Reshaping a nanobody against precorrin-2 dehydrogenase

The nanobody covers a surface made mostly of helices, along with a short stretch of strand, on precorrin-2 dehydrogenase from Prevotellaceae. Many of the side chains there are charged or polar.

The target sequence, possibly one domain of the enzyme: MEYLPISIRISDARILIVGGGKVATHKAQILHRFTDKATVIAKEISDEIKALPFTTIERPFREKDLDGINLLFVVTGDHELNHQIKDLASKRGILTSVCDDPAACDFISPAIYRQDNLTIAVGSDSRDVKRSIRVRNRIQQAIENGELDIE

The starting nanobody: QVQLQESGGGSVQAGGSLKLSCAASGRNISDYDMGWFRQAPGQDREFVATIYWSDVTYYADSVKGRFTISRDNAKNTGYLQMNSLKPEDTAVYYCAANRNGNIDDADDVAYWGQGTQVTVSS

Backbone model:
């Protein structure tokens, strides 16, 4: 799998997270560093997600929930449901990330360091996620210890 | 230099309470996710609790309802209040911090404290 690093504009994007458990909480927390606008849909949504400024809808996912969605995170605990949602999203041309299945993802999450509006992203095409994290942490430490000047 | 220093560990009888502190220096920790992990002998570090930069909290199932994570940004210090302690809570407790990752995954943590021992006797 080959990946092109890009930044997409999300200011007017309609972002949907399907899932409300541990993985969904982590995705929502990371996303919240970038935006206050997203929708979370799941049968059960953690209190941690409900504390965020996102719209939460506690019910099962329905196909019409994809109407108008630009960016989708599928993070339920049900592998078969995740693939069903991905298939529906693909028919609509929606960029979709599916937890636990890199082959189903239209995009991957790099290891990110962000300070103000500066973003440093370390990727390995999902082939060595631990290496990406170690390199990101070393860069972060060098910056925050004053060993690397990013001004 | 971001540094984390734990304190407040010690020995306590089962059912007792302890409060751990994690003093941070070098950066304002208000922009970081802070967390606590623990490690019993022969085990990997186990996630205990996190407080995200947004002040949202998350707990491992084994401690939910007994432990409370908090922080005081003015003192640049995080806390873990541990109530109703059990012998199974015996471990070295580590403060953790990260700016941009899963704070509940030890492999993702950017900064660790040196650890403080908690011992719960029956």
């Amino acid at each position: 799998m080959e990946y092109l690093p890009i930044s997409i504009r999300i200011s007017d994007a309609r972002i949907l997270i399907v899932g409300g458990g541990k993985v969904a909480t982590h995705k929502a927390q990371i996303l919240h560093r970038f935006t206050d606008k997203a929708t979370v849909i799941a049968k059960e949504i953690s209190d941690e997600i409900k504390a965020l400024p996102f719209t939460t809808i506690e019910r099962p996912f329905r196909e019409k929930d994809l109407d108008g969605i630009n960016l989708l995170f599928v993070v339920t605990g049900d592998h078969e449901l995740n693939h069903q949602i991905k298939d529906l999203a693909s028919k609509r041309g929606i960029l979709t990330s599916v937890c636990d299945d890199p082959a189903a993802c239209d995009f991957i999450s790099p290891a990110i360091y962000r300070q103000d509006n500066l973003t440093i992203a370390v990727g390995s095409d999902s082939r060595d996620v631990k290496r990406s994290i170690r390199v990101r942490n070393r860069i972060q430490q060098a910056i925050e210890n004053g060993e690397l000047d990013i001004e | 230099q971001v540094q984390l220093q734990e304190s407040g560990g010690g020995s306590v009888q089962a059912g007792g309470s302890l409060k751990l502190s994690c003093a941070a220096s070098g950066r304002n920790i208000s922009d970081y996710d802070m967390g606590w992990f623990r490690q019993a002998p022969g085990q990997d570090r186990e996630f205990v609790a996190t407080i995200y930069w947004s002040d949202v909290t998350y707990y491992a199932d084994s401690v939910k309802g007994r432990f409370t994570i908090s922080r005081d940004n003015a003192k640049n210090t995080g806390y873990l209040q541990m109530n109703s302690l059990k012998p199974e809570d015996t471990a070295v407790y580590y403060c953790a911090a990260n700016r941009n990752g899963n704070i509940d995954d030890a492999d993702d943590v950017a900064y660790w404290g040196q650890g403080t021992q908690v011992t719960v006797s029956s």

Every structure and outcome here is a prediction, with no binding measurement behind it. Numbering is sequential along each chain and follows no antibody scheme. Changes are always in the nanobody, and each variant is built on and compared with the current lead, initially the starting design.

What happens on changing Val56 to Thr, where CDR2 rests against target Glu48? Predicted binding is about the same, and valine stays. Threonine keeps that contact and adds a hydrogen bond to target Gln29, which may merely replace one to water.

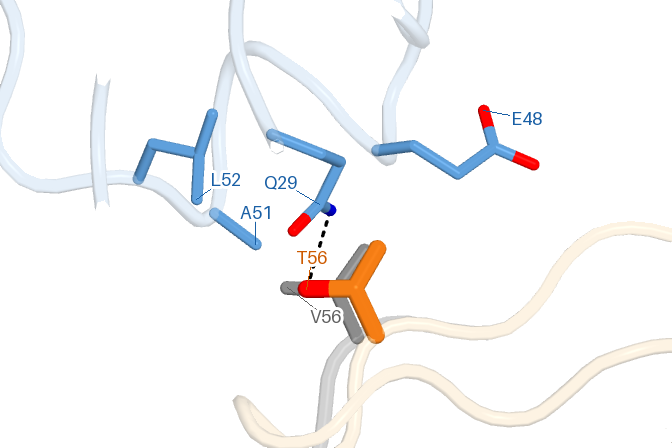
Val56 to Thr near target Gln29 and Glu48, with the old side chain gray, the new one orange and target residues blue. Here and below, any dashes link polar atoms that lie close in one sampled model; some don't hold up in repeat predictions, and the text doesn't count them.

What about Arg27 to Ser, Tyr52 to Phe and Ala110 to Asp? The first two lie against target Glu144 and Gln29 respectively, and the alanine's backbone hydrogen-bonds to target Gln141. This is a far poorer predicted binder. It cannot be placed reliably, so no contacts identify the cause.

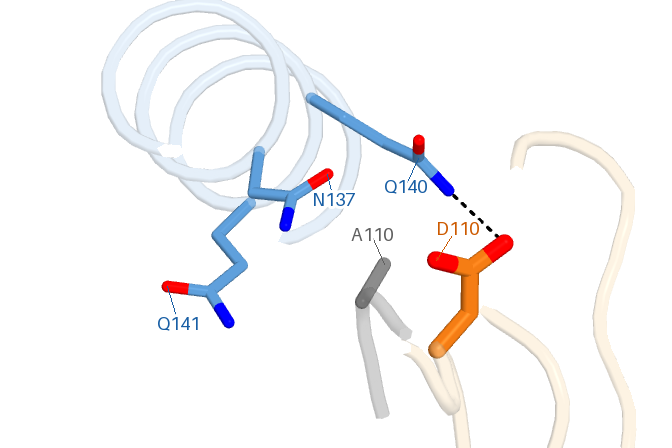
Ala110 to Asp beside target Asn137, Gln140 and Gln141.

How does CDR3 take Arg99 to Lys with Asp108 to Gln? Arg99 contacts target Arg33, Tyr113 and Arg114, while Asp108 touches target Ile133 and forms a salt bridge with target Arg136. The pair is computed to be favorable and becomes the current lead. Lys99 keeps only the backbone hydrogen bond to Arg33, and Gln108 stays on Ile133 while hydrogen-bonding to Arg136. These contacts alone do not explain the gain.

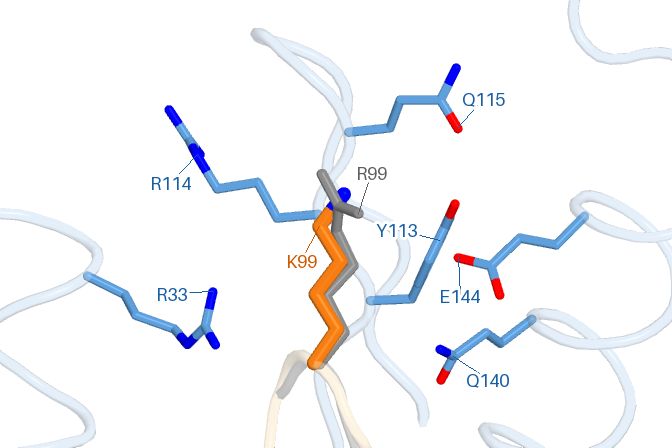
Arg99 to Lys near target Arg33, Tyr113 and Arg114.

Tyr52 and Val56 both touch target Gln29, and Val56 also meets target Glu48. What follows from Tyr52 to His with Val56 to Glu? The result is a poorer predicted binder. Histidine only grazes the surface, glutamate shifts to target Ala51 and Leu52, and nanobody Trp53 loses target His32. Looser packing or repulsion from Glu48 could be responsible.

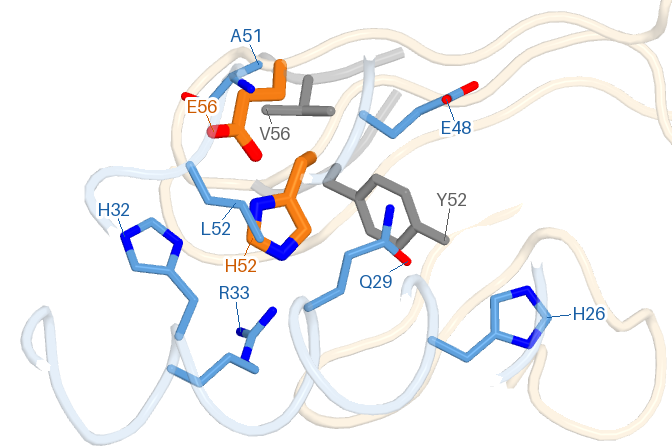
Val56 to Glu and Tyr52 to His near target Gln29, His32 and Glu48.

What if Gln108, which touches target Ile133 and hydrogen-bonds to target Arg136, returns to Asp? The change is computed to be unfavorable. The salt bridge returns, but nanobody Asn100 trades its bond to Arg136 for one to target Arg114, and nanobody Asn102 stops packing against target His26. The longer, neutral glutamine may suit the surrounding loop better.

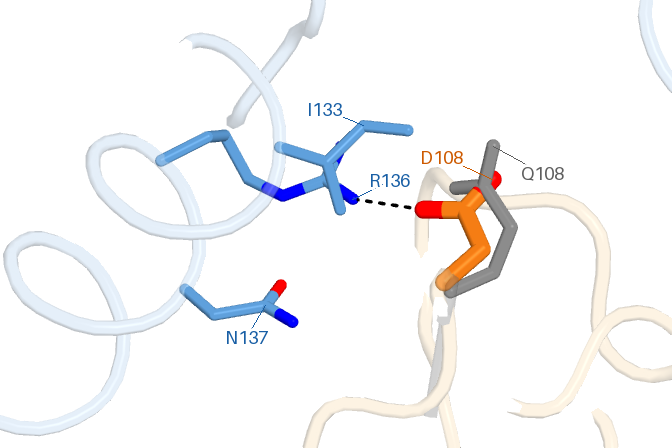
Gln108 to Asp beside target Ile133 and Arg136.

Ala110 meets target Gln141 through a backbone hydrogen bond. How does Ala110 to Val fare? It is a better predicted binder and is carried forward. Valine nestles against target Asn137, Gln140 and Gln141, suggesting that its branched side chain fills spare room along the helix. Nanobody Val56 also gains contact with target Ala51, and Lys99 with the backbone of target Arg114.

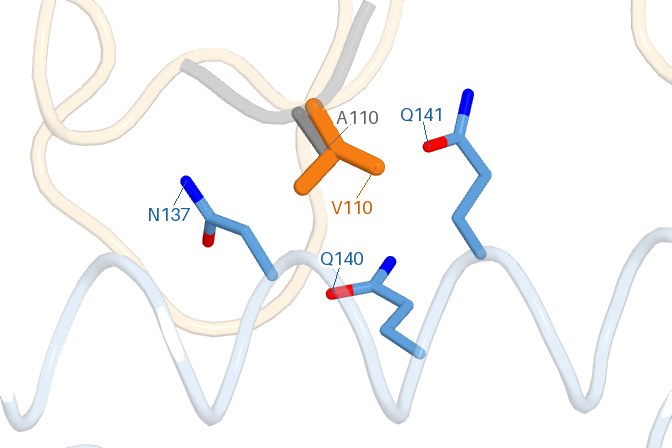
Ala110 to Val beside target Asn137, Gln140 and Gln141.

What comes of Tyr32 to Pro, Asp107 to Lys and Gln108 to Glu? The old residues hydrogen-bond to target Glu144, Asn137 and Arg136 respectively, Asp107 through its backbone. The set is computed to be strongly unfavorable and yields no dependable bound structure. Proline cannot supply tyrosine's hydrogen bond, though either charge change could also matter.

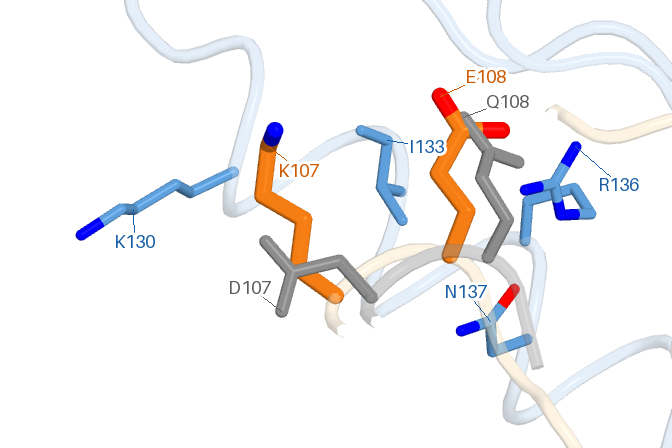
Asp107 to Lys and Gln108 to Glu near target Lys130, Arg136 and Asn137.

Lys99 now hydrogen-bonds to the backbone of target Arg114. What does Lys99 to Arg do alone? It makes a poorer predicted binder. Arginine keeps that bond and adds a backbone bond to target Arg33, but also brings its positive charge close to that residue. The repulsion probably outweighs the added bond.

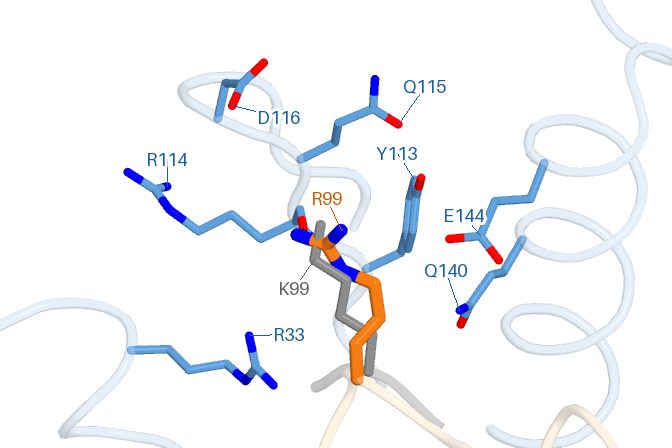
Lys99 to Arg near target Arg33 and Arg114.

How about Asn98 to Leu, Gln108 to Leu and Tyr111 to Ile? Asn98 only brushes the surface, while Gln108 and Tyr111 hydrogen-bond to target Arg136 and Glu144 respectively. The variant is a much poorer predicted binder, and its placement is uncertain. Hydrocarbon side chains cannot make those bonds, which may contribute.

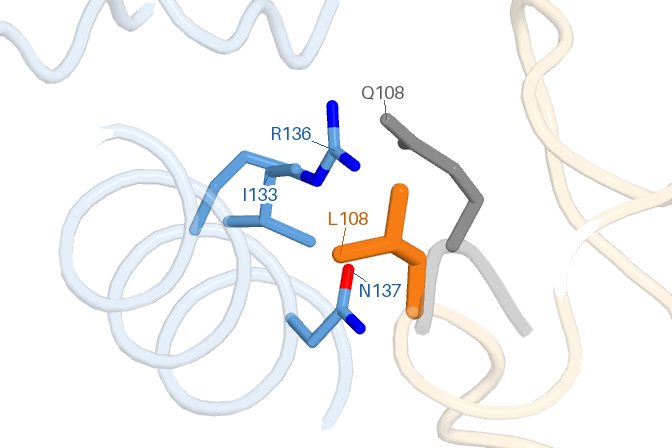
Gln108 to Leu, overlaid on the earlier design's pose, near target Ile133 and Arg136.

Asp104 lies against target His26 and hydrogen-bonds to it. Does Asp104 to Thr make a difference? Computed binding hardly moves, and the current lead stands. Threonine keeps the packing without the bond, while nanobody Tyr52 and Tyr58 pick up contacts with His26, perhaps compensating.

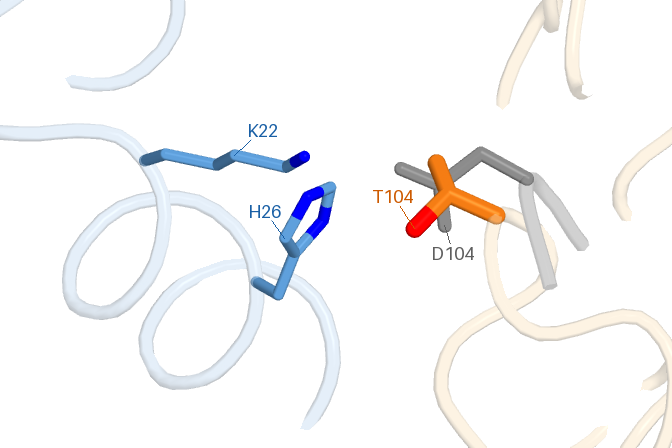
Asp104 to Thr beside target Lys22 and His26.

What is the effect of Tyr58 to Asn with Gln108 to Phe? Tyr58 leans on target Glu48, and Gln108 engages target Ile133 and Arg136. Together the changes are computed to be highly unfavorable. Contact with Glu48 and Ile133 survives, but the bond to Arg136 goes, as does the one from nanobody Asp107 to target Asn137. Those losses are a plausible cause, although Asn58 may share the blame.

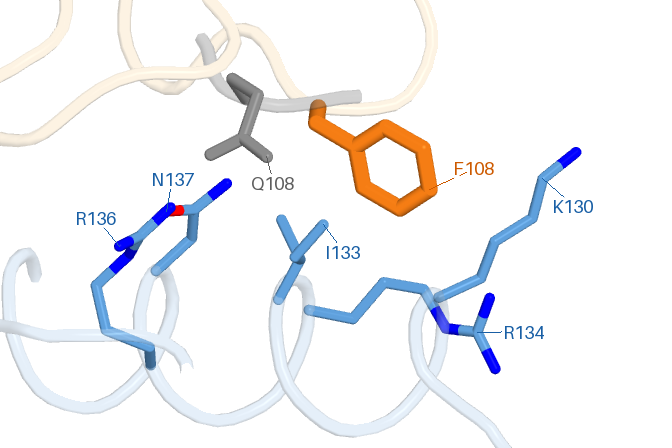
Gln108 to Phe near target Ile133, Arg136 and Asn137.

Thr57 skims target Glu48, and Asn98 skims target Arg136 and Gln140. What do Thr57 to Ser and Asn98 to Lys bring? They give a far poorer predicted binder. Ser57 remains peripheral and Lys98 finds no lasting partner, while nanobody Val56, Lys99 and Asn100 lose contacts with target Ala51, Arg114 and Tyr113 respectively. The effect may be indirect, through loop shape.

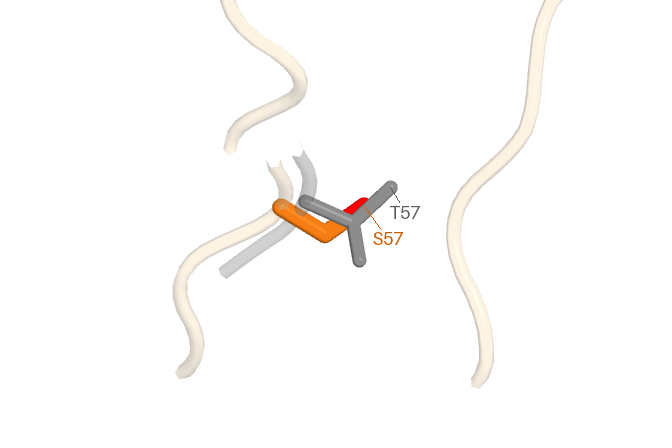
Thr57 to Ser, with no target residue near enough to be drawn.

What if Tyr32 to Trp, Ser54 to Gly and Asn100 to Arg come together? Tyr32 bonds to target Glu144, Ser54 makes only glancing contact, and Asn100 sits along the target strand, bonding to target Arg114 and Arg136. This is computed to be very unfavorable, with no trustworthy placement. The larger side chains may crowd the interface.

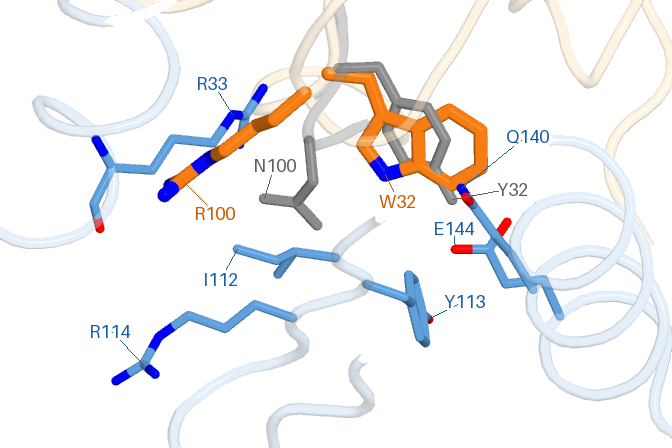
Asn100 to Arg and Tyr32 to Trp, overlaid on the earlier design's pose, near target Arg33, Arg114 and Glu144.

Trp53 covers target His32 and Arg33, while Lys99 and Asn100 hydrogen-bond to the backbone of target Arg114. How do Trp53 to His, Lys99 to Leu and Asn100 to Met compare? The variant is a poorer predicted binder. His53 bonds to Arg33, Leu99 touches target Tyr113, and Met100 lies against target Arg33, Phe34 and Ile112. The new packing apparently does not repay the lost bonds to the strand.

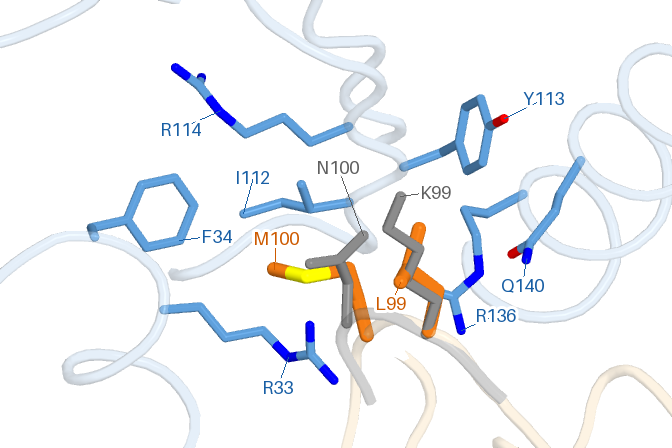
Asn100 to Met and Lys99 to Leu near target Arg33, Phe34, Ile112 and Tyr113.

What results from Ile29 to Phe, Tyr58 to Glu and Asp104 to Thr? Ile29 has no stable target contact, Tyr58 touches target Glu48, and Asp104 bonds to target His26. The combination is computed to be favorable and becomes the current lead. Glu58 and Thr104 both hydrogen-bond to His26, and salt bridges form from nanobody Arg27 to target Glu144 and from nanobody Asp61 to target Lys22. Phe29 stays off the interface. Since Thr104 alone made little difference, the gain probably involves one or both of its companions.

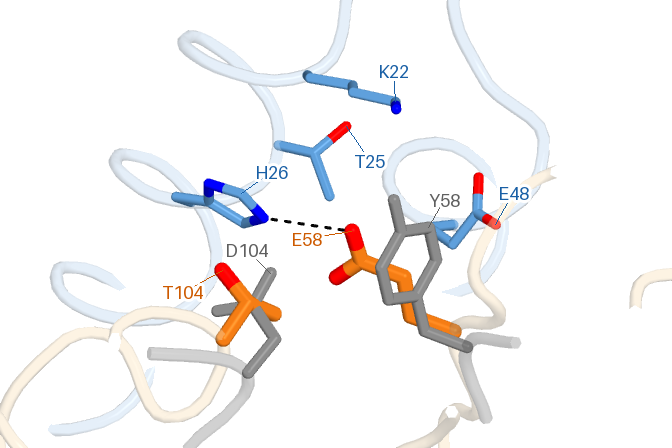
Tyr58 to Glu and Asp104 to Thr near target Lys22, His26 and Glu48.

Tyr111 rests on target Gln141 and hydrogen-bonds to target Glu144. Where does Tyr111 to Asp lead? It is a poorer predicted binder. Aspartate puts negative charge beside Glu144, a likely source of repulsion. The nanobody also loses its Arg27 and Asp61 salt bridges and the bond from Val2 to target Asn145.

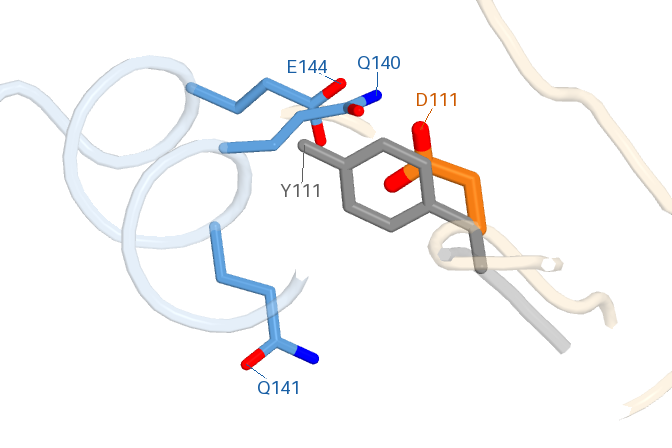
Tyr111 to Asp beside target Gln141 and Glu144.

What about Tyr32 to Gly, Ser54 to Gly and Val109 to Ser? Tyr32 bonds to target Glu144, Ser54 brushes target Gln29 and His32, and the backbone of Val109 bonds to target Asn137. A far poorer predicted binder results, with no reliable binding position. Smaller side chains may leave the loops too flexible.

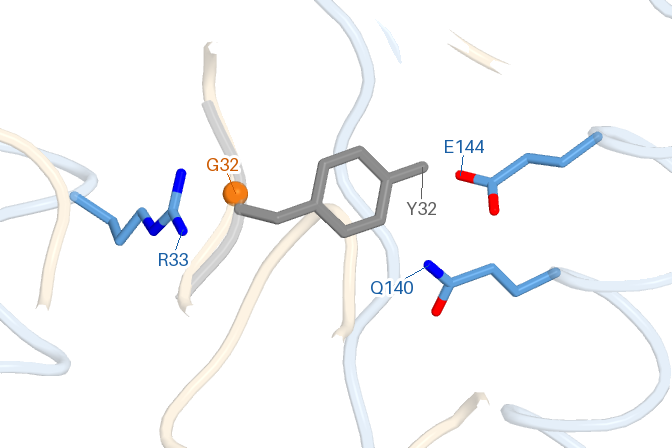
Tyr32 to Gly, overlaid on the earlier design's pose, near target Arg33, Gln140 and Glu144.

Glu58 hydrogen-bonds to target His26, and Asn100 to target Arg114 and Arg136. How do Glu58 to Arg and Asn100 to Tyr fare? The pair is computed to be unfavorable. Arg58 brings positive charge near target Lys22, whose salt bridge with nanobody Asp61 disappears, and Tyr100 lies along the strand without asparagine's hydrogen bonds. Either could account for the decline.

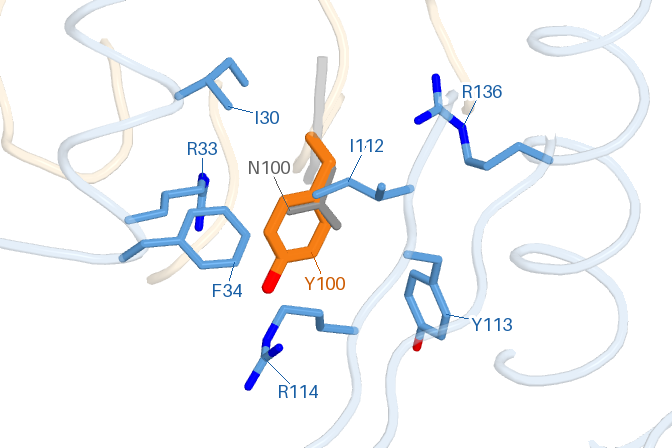
Asn100 to Tyr near target Arg33, Ile112, Tyr113 and Arg114.

The best design overall carries Ile29 to Phe, Tyr58 to Glu, Arg99 to Lys, Asp104 to Thr, Asp108 to Gln and Ala110 to Val. It is a far better predicted binder than the start, with a confidently modelled interface.

Its sequence: QVQLQESGGGSVQAGGSLKLSCAASGRNFSDYDMGWFRQAPGQDREFVATIYWSDVTEYADSVKGRFTISRDNAKNTGYLQMNSLKPEDTAVYYCAANKNGNITDADQVVYWGQGTQVTVSS

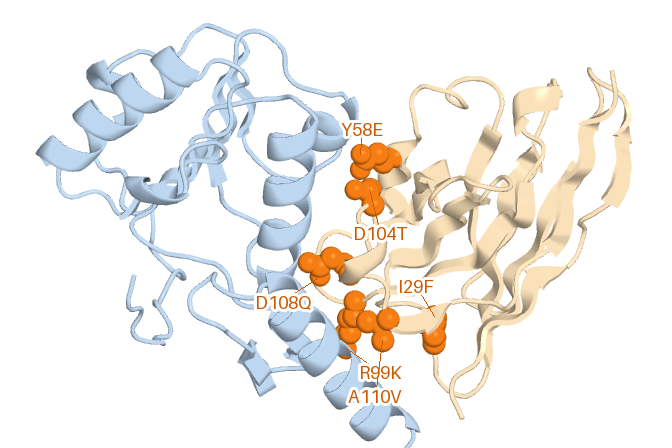
The whole final complex, with the target pale blue, the nanobody pale orange and side chains that differ from the start as orange spheres.

The predictions favor an interface carried largely by CDR3. Single changes support lysine over arginine at 99 near target Arg33, neutral glutamine over aspartate at 108 facing target Arg136, valine over alanine at 110 against the helix, and tyrosine over aspartate at 111 beside target Glu144.

With less certainty, because the changes came in groups, they favor Asn100 hydrogen-bonding to the target strand, Tyr32 bonding to target Glu144, large aromatic residues at 52 and 53, and glutamate at 58 reaching target His26. Position 104 accepts aspartate or threonine, and 56 valine or threonine. The predictions argue against placing like charges beside target Lys22, Arg33 or Glu144, and against trading CDR3's hydrogen bonds for hydrophobic bulk.